The target was a thioredoxin family protein from Halothiobacillus sp.: MGNGFYPDEWANVELKHLMQGSTLKQQTMDELKAAHPALFVLFGGIHCGVCQVIKPKLETLLSKNFPDIAFVYFDCEQHPDICGQSRVFSLPTIRFFLEGQLSLEKSRVFSLKELAQDIDRLYRLWHQ

The starting binder was a nanobody of 112 residues: EVQLVESGGGLVQAGGSLRLSCVASGIIDGLKFMAWYRQPPGNERDWVATIGRGIISYADSVKGRFTVSRDNAKNTLYLQMNSLEPEDTATYYCWDWNREIWGQGTLVTVSS

The predicted pose of the binder on its target:
Amino acid sequence: MGNGFYPDEWANVELKHLMQGSTLKQQTMDELKAAHPALFVLFGGIHCGVCQVIKPKLETLLSKNFPDIAFVYFDCEQHPDICGQSRVFSLPTIRFFLEGQLSLEKSRVFSLKELAQDIDRLYRLWHQ
Amino acid sequence: EVQLVESGGGLVQAGGSLRLSCVASGIIDGLKFMAWYRQPPGNERDWVATIGRGIISYADSVKGRFTVSRDNAKNTLYLQMNSLEPEDTATYYCWDWNREIWGQGTLVTVSS
Repeated sequence: MGNGFYPDEWANVELKHLMQGSTLKQQTMDELKAAHPALFVLFGGIHCGVCQVIKPKLETLLSKNFPDIAFVYFDCEQHPDICGQSRVFSLPTIRFFLEGQLSLEKSRVFSLKELAQDIDRLYRLWHQ
Repeated sequence: EVQLVESGGGLVQAGGSLRLSCVASGIIDGLKFMAWYRQPPGNERDWVATIGRGIISYADSVKGRFTVSRDNAKNTLYLQMNSLEPEDTATYYCWDWNREIWGQGTLVTVSS
């Protein structure tokens, strides 16, 4: 049951339960990094049209090509504390973590093809 | 082009209050998803508060002391700061998420 089986739906549900109310804290990001050796985070928003287009494309890309990468989506309007504490200033923003360390970040405009190539290179190096 | 201008900063004694304003010029469709950040001297910008449609959220360090609000008739974002402490000393910036622009900042100095 890797990240390829509806991983963002499961991650989003778990995350919503963890992030109920305005009292959610930076420890949620630390917990996600600790629980997922390979973690891909998308920061977006309801009013970000680009975010709504790329979210399902990223979900498909990761589930098909990198099933062991956990995918988590944060809507910054629904979770302003997480986005604020993460110092996210542009939407969409993606951050890819390996063993809790930020390995790749892209914001606003990026090619999904180039992103997949960057993830593949980092993922293969990590598995060596 | 929209510009954000903060005002209301100044020197205040600990325990005092200040109200900051952020006026948006060139706005056609109002303020929607806005935030306050602050930059203590020599540090990075830290999140203070966010106001969106239906959700208002605060950093733990300011909860109960600070209140964010907006007046879309005046295209103005507000930050009411009560029970100020010396660690609240910073340059305060407003941030417009929809337009991805910063204001120029307003300095708040809290003396003991």

The site combined a helical stretch of the target, including P80, D81 and G84, with loops on either side. One loop presented C76, E77 and Q78, and the other ran through R87, F89 and L91, with R108 nearby. Numbering is sequential along each chain and follows no antibody scheme. All structures and binding outcomes here were computed, and none was measured.

The first candidate carried S57A, in CDR2, and what it produced was unaltered predicted binding. Alanine rested against the target's P80 as serine had, so the hydroxyl seemed dispensable. The starting design remained the running best.

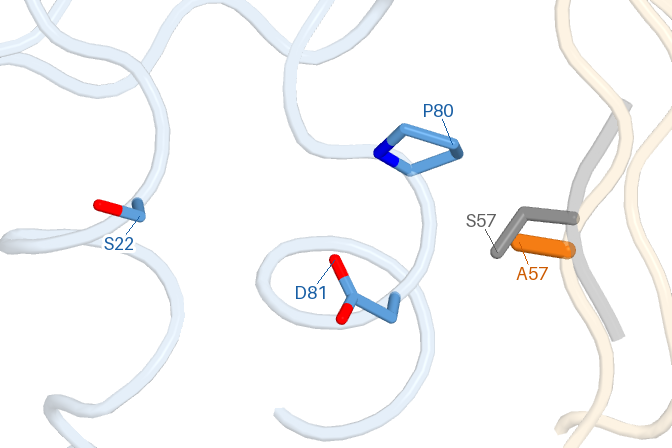
S57A is shown near target S22, P80 and D81, with the old side chain gray, the new one orange and the target's residues blue. Dashes in these pictures mark polar contacts in a single prediction; only those that persist from model to model count as bonds in the text.

Next came R53Y, also in CDR2, which was predicted to bind better than the running best. Arginine had hydrogen-bonded to the target's E77 through its backbone, whereas tyrosine lay against both E77 and H47. Elsewhere, binder D60 gained a hydrogen bond to target S22, while binder I55 and S57 eased away from target Q78 and P80, respectively. The long, flexible arginine may have fitted poorly despite the acidic neighbor. R53Y was carried forward.

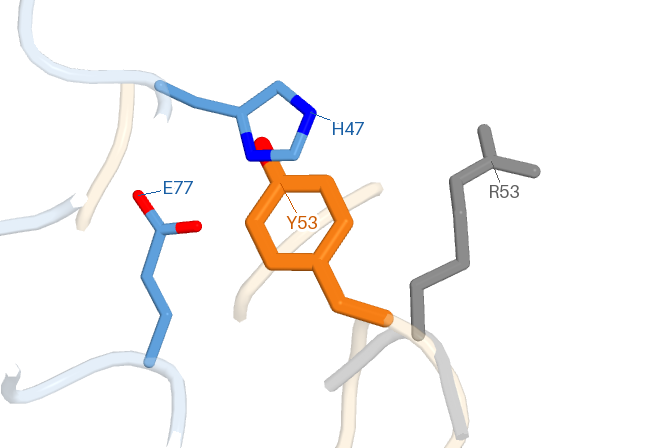
R53Y is shown beside target H47 and E77.

Y53T, the model said, left the interface about as strong. Threonine gave up the contact with target H47 but hydrogen-bonded to E77, so a small polar residue could apparently stand in for the ring. The running best kept tyrosine.

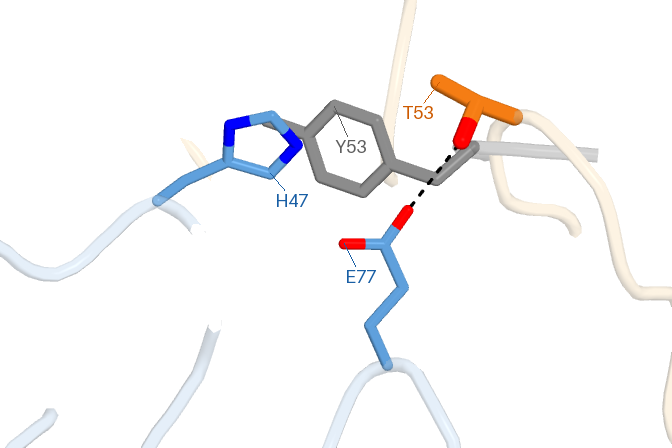
Y53T is shown beside target H47 and E77.

What S57W produced was weaker predicted binding. Serine had only grazed target P80 and D81, while tryptophan pressed against both and reached N3 and G4. The bond from binder D60 to target S22 disappeared. The bulky ring may have disturbed the fit even as it touched more surface, and serine stayed.

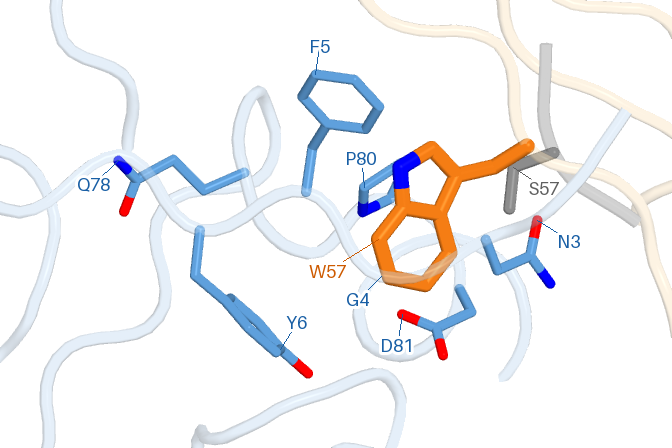
S57W is shown among target residues including N3, G4, P80 and D81.

Against the running best, E100I in CDR3 came out worse in the prediction. Glutamate had formed a salt bridge with target R108 and a hydrogen bond to the backbone of L91. Isoleucine still touched target S90 and R108 but could make neither bond, and binder W97 traded contact with target F89 for C76. A purely hydrophobic side chain probably suited this polar spot poorly, and the substitution was dropped.

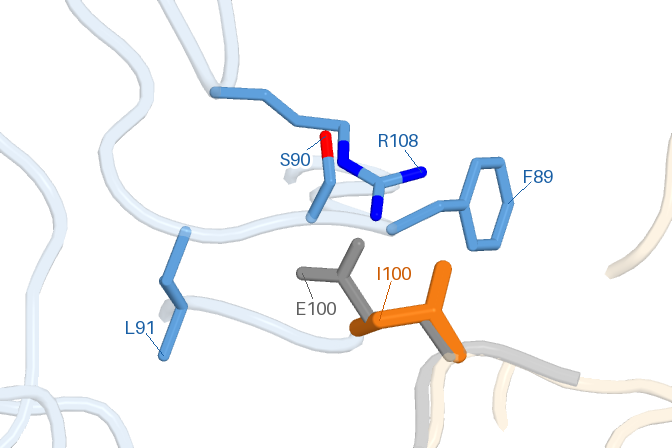
E100I is shown with target F89, S90, L91 and R108.

The next candidate paired F33A in CDR1 with W97N in CDR3, and the model said the interface weakened. Binder F33 had covered target C76 and E77, and W97 had covered target V88, F89 and L91. With both rings gone, the nanobody sat differently, and both new residues met target F89. Neither substitution could be blamed alone, and neither was kept.

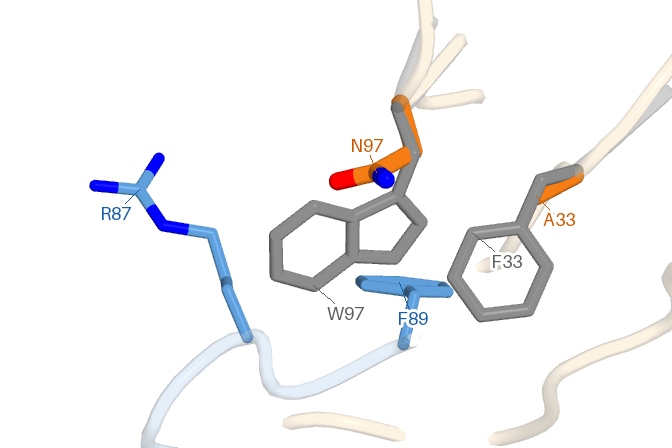
W97N and F33A are shown near target R87 and F89, with the old binder laid onto the new pose.

F33I, together with I55L in CDR2, produced far weaker predicted binding. Binder F33 had rested on target C76 and E77, and I55 on target P80. The new candidate could not be placed reliably on the target, leaving no contacts to explain the loss. The running best stood.

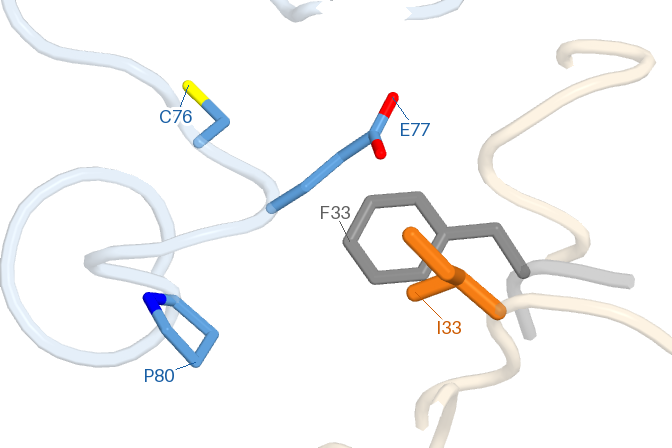
F33I is shown with target C76, E77 and P80.

S57A was then made in the design carrying Y53, and was predicted to be equivalent to it. Serine had brushed target P80 and D81, and alanine brushed only P80. Binder E100 also lost some close contact with target R108, at no evident cost. Serine stayed.

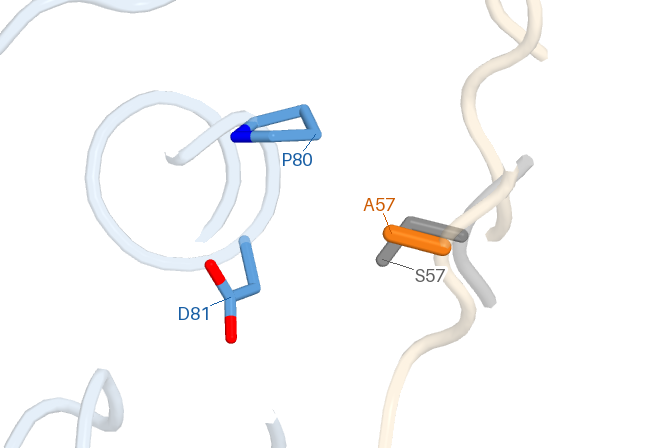
S57A is shown near target P80 and D81.

According to the model, G52S in CDR2 strengthened the interface. Glycine had made no consistent contact, but serine hydrogen-bonded to the backbone of target E77 and nestled against E77 and P80. Binder I55 also regained target Q78. A small hydrogen-bonding side chain plausibly helped fasten CDR2 to this loop, and G52S joined the running best.

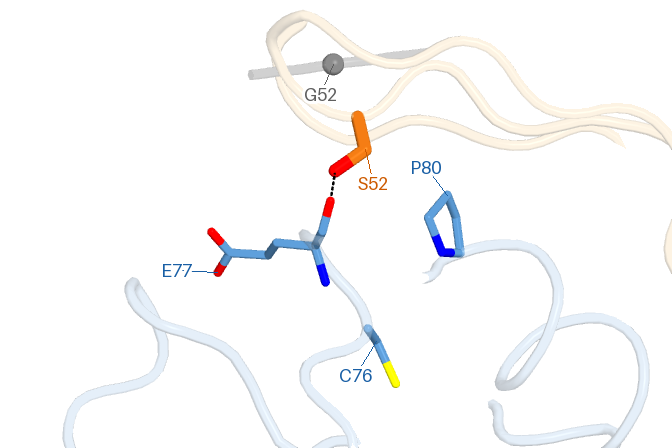
G52S is shown with target C76, E77 and P80.

What W97Y and E100Q together produced was tighter predicted binding. Tryptophan had spanned target V88 through L91, whereas tyrosine kept to F89. Glutamine gave up glutamate's bonds to target R108 and L91 and hydrogen-bonded to S90, while binder W95 gained a hydrogen bond to the backbone of target F89.

The salt bridge was therefore dispensable in this setting. Perhaps position 100 needed the ability to hydrogen-bond, which glutamine had and isoleucine lacked, although the separate effects of the pair were unknown. Both substitutions were carried forward.

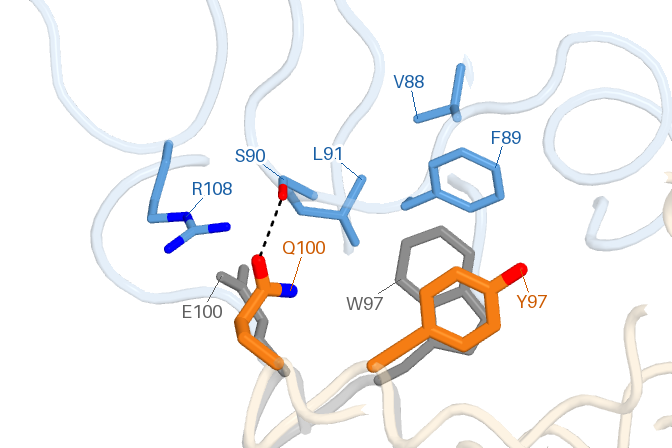
E100Q and W97Y are shown with target V88, F89, S90, L91 and R108.

Compared with that running best, W95G in CDR3 was predicted to bind about equally well. Glycine lost both tryptophan's contact with target F89 and its hydrogen bond there, and binder Q100 lost its bond to target S90. However, binder R45 now touched target F89, and binder Y37 and Y53 gained hydrogen bonds to the target's V88 backbone and H47, respectively. These gains may have compensated. Tryptophan was retained.

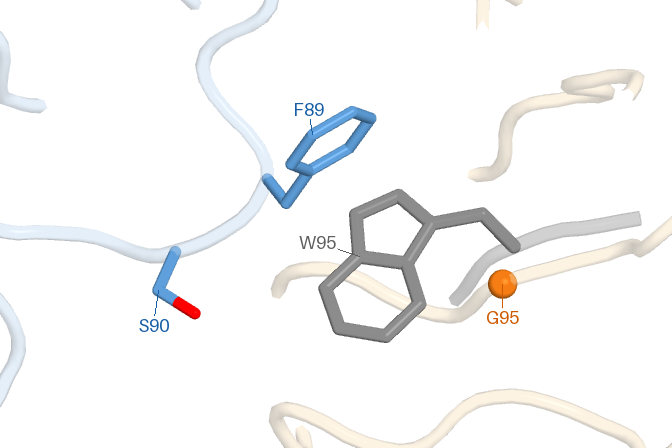
W95G is shown beside target F89 and S90.

The model said that F33P greatly weakened the interface. Where phenylalanine had lain against target C76 and E77, proline gave no dependable binding arrangement at all. It removed the aromatic ring and constrained the CDR1 backbone, and either effect could have mattered. Phenylalanine stayed.

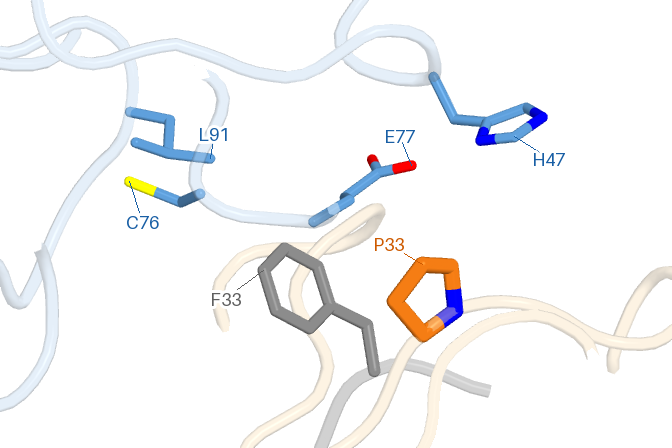
F33P is shown with target H47, C76, E77 and L91.

Combining F33L with S57R produced far weaker predicted binding. Leucine scarcely reached target C76 and E77, which phenylalanine had covered, while arginine leaned on target P80 and D81, which serine had only skimmed. Lost aromatic surface, added bulk at 57, or both could have been responsible. The pair was set aside.

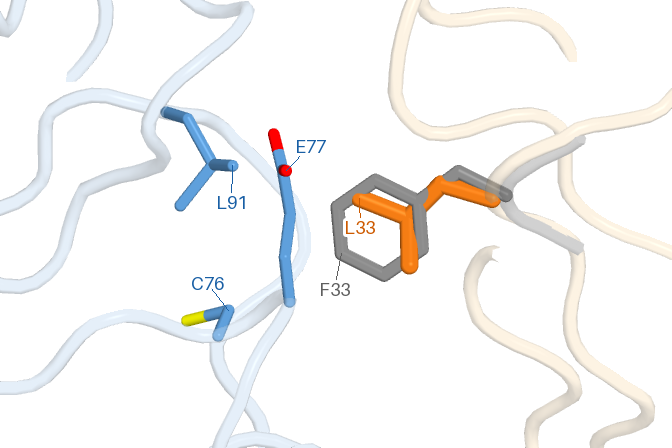
F33L is shown with target C76, E77 and L91.

I55L alone came out level with the running best in predicted binding. Leucine kept isoleucine's contact with target P80 and lost the one with Q78. This tolerance pointed to F33I as the likelier culprit in their earlier pairing, though the surrounding design had since changed. Isoleucine stayed.

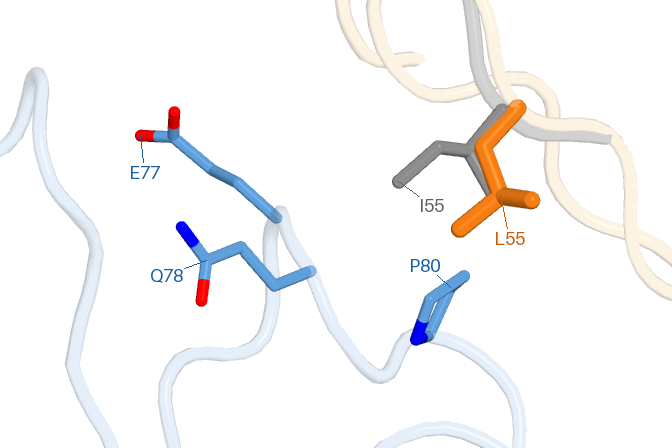
I55L is shown near target E77, Q78 and P80.

S52G with Y53T, the model said, weakened the interface. Glycine lost serine's hold on the backbone of target E77, and threonine only brushed E77, where tyrosine had met both it and H47. The earlier single substitutions suggested that losing serine was the main cost, but this candidate could not separate the two. Neither was kept.

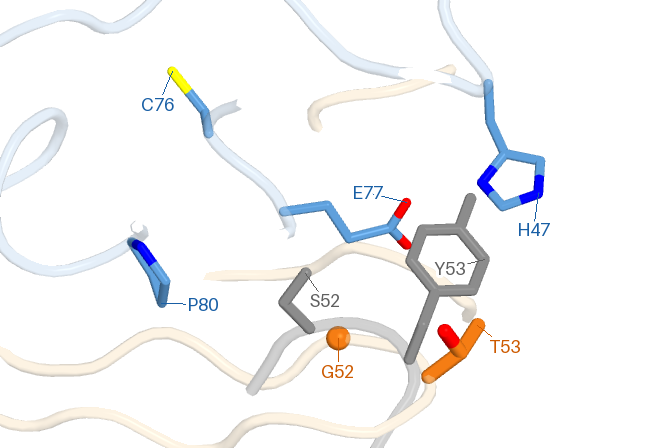
S52G and Y53T are shown with target H47, C76, E77 and P80.

What I55G produced was weaker predicted binding. Isoleucine had lain across target Q78 and P80, and glycine made no lasting contact. Since leucine had been tolerated, the likely loss was hydrophobic cover for the proline ring. The running best was unchanged.

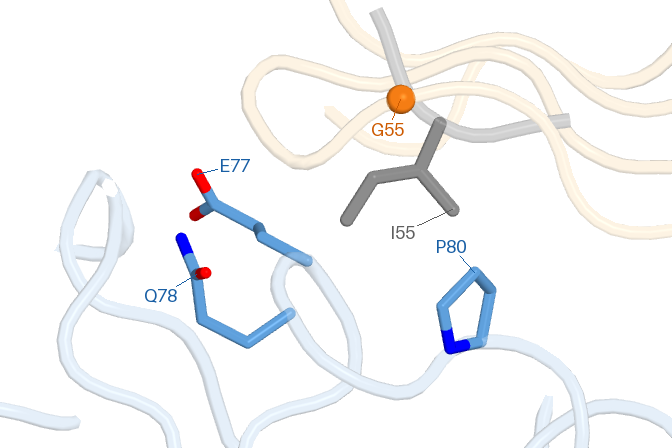
I55G is shown near target E77, Q78 and P80.

The best design overall carried G52S, R53Y, W97Y and E100Q. Its interface was modelled with confidence, and it was predicted to bind far better than the start.

Its sequence was: EVQLVESGGGLVQAGGSLRLSCVASGIIDGLKFMAWYRQPPGNERDWVATISYGIISYADSVKGRFTVSRDNAKNTLYLQMNSLEPEDTATYYCWDYNRQIWGQGTLVTVSS

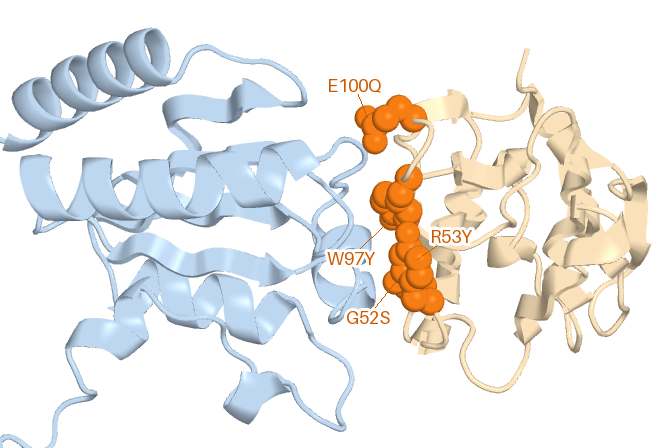
The whole final complex is shown with the target pale blue, the binder pale orange and the side chains that differ from the start as orange spheres.

So what did this target want from a binder? Around its C76, E77 and P80, the predictions favored phenylalanine at binder position 33, serine at 52 to bond with the target backbone, tyrosine or threonine at 53, and a branched hydrophobic residue at 55. Around target F89 and S90, they favored tyrosine at 97 paired with polar glutamine at 100, while binder W95 proved replaceable.

The framework contributed contacts too, though it was never varied. Binder Y37 and W102 met target F89, binder W47 lay along the target helix, and binder E44 and D46 formed salt bridges with target R87.

The predictions argued against tryptophan at 57, where a small residue sufficed, against isoleucine at 100, and against glycine at 52 or 55. Above all, they favored leaving F33 alone: every candidate that replaced it fared worse, although only proline was tried there by itself.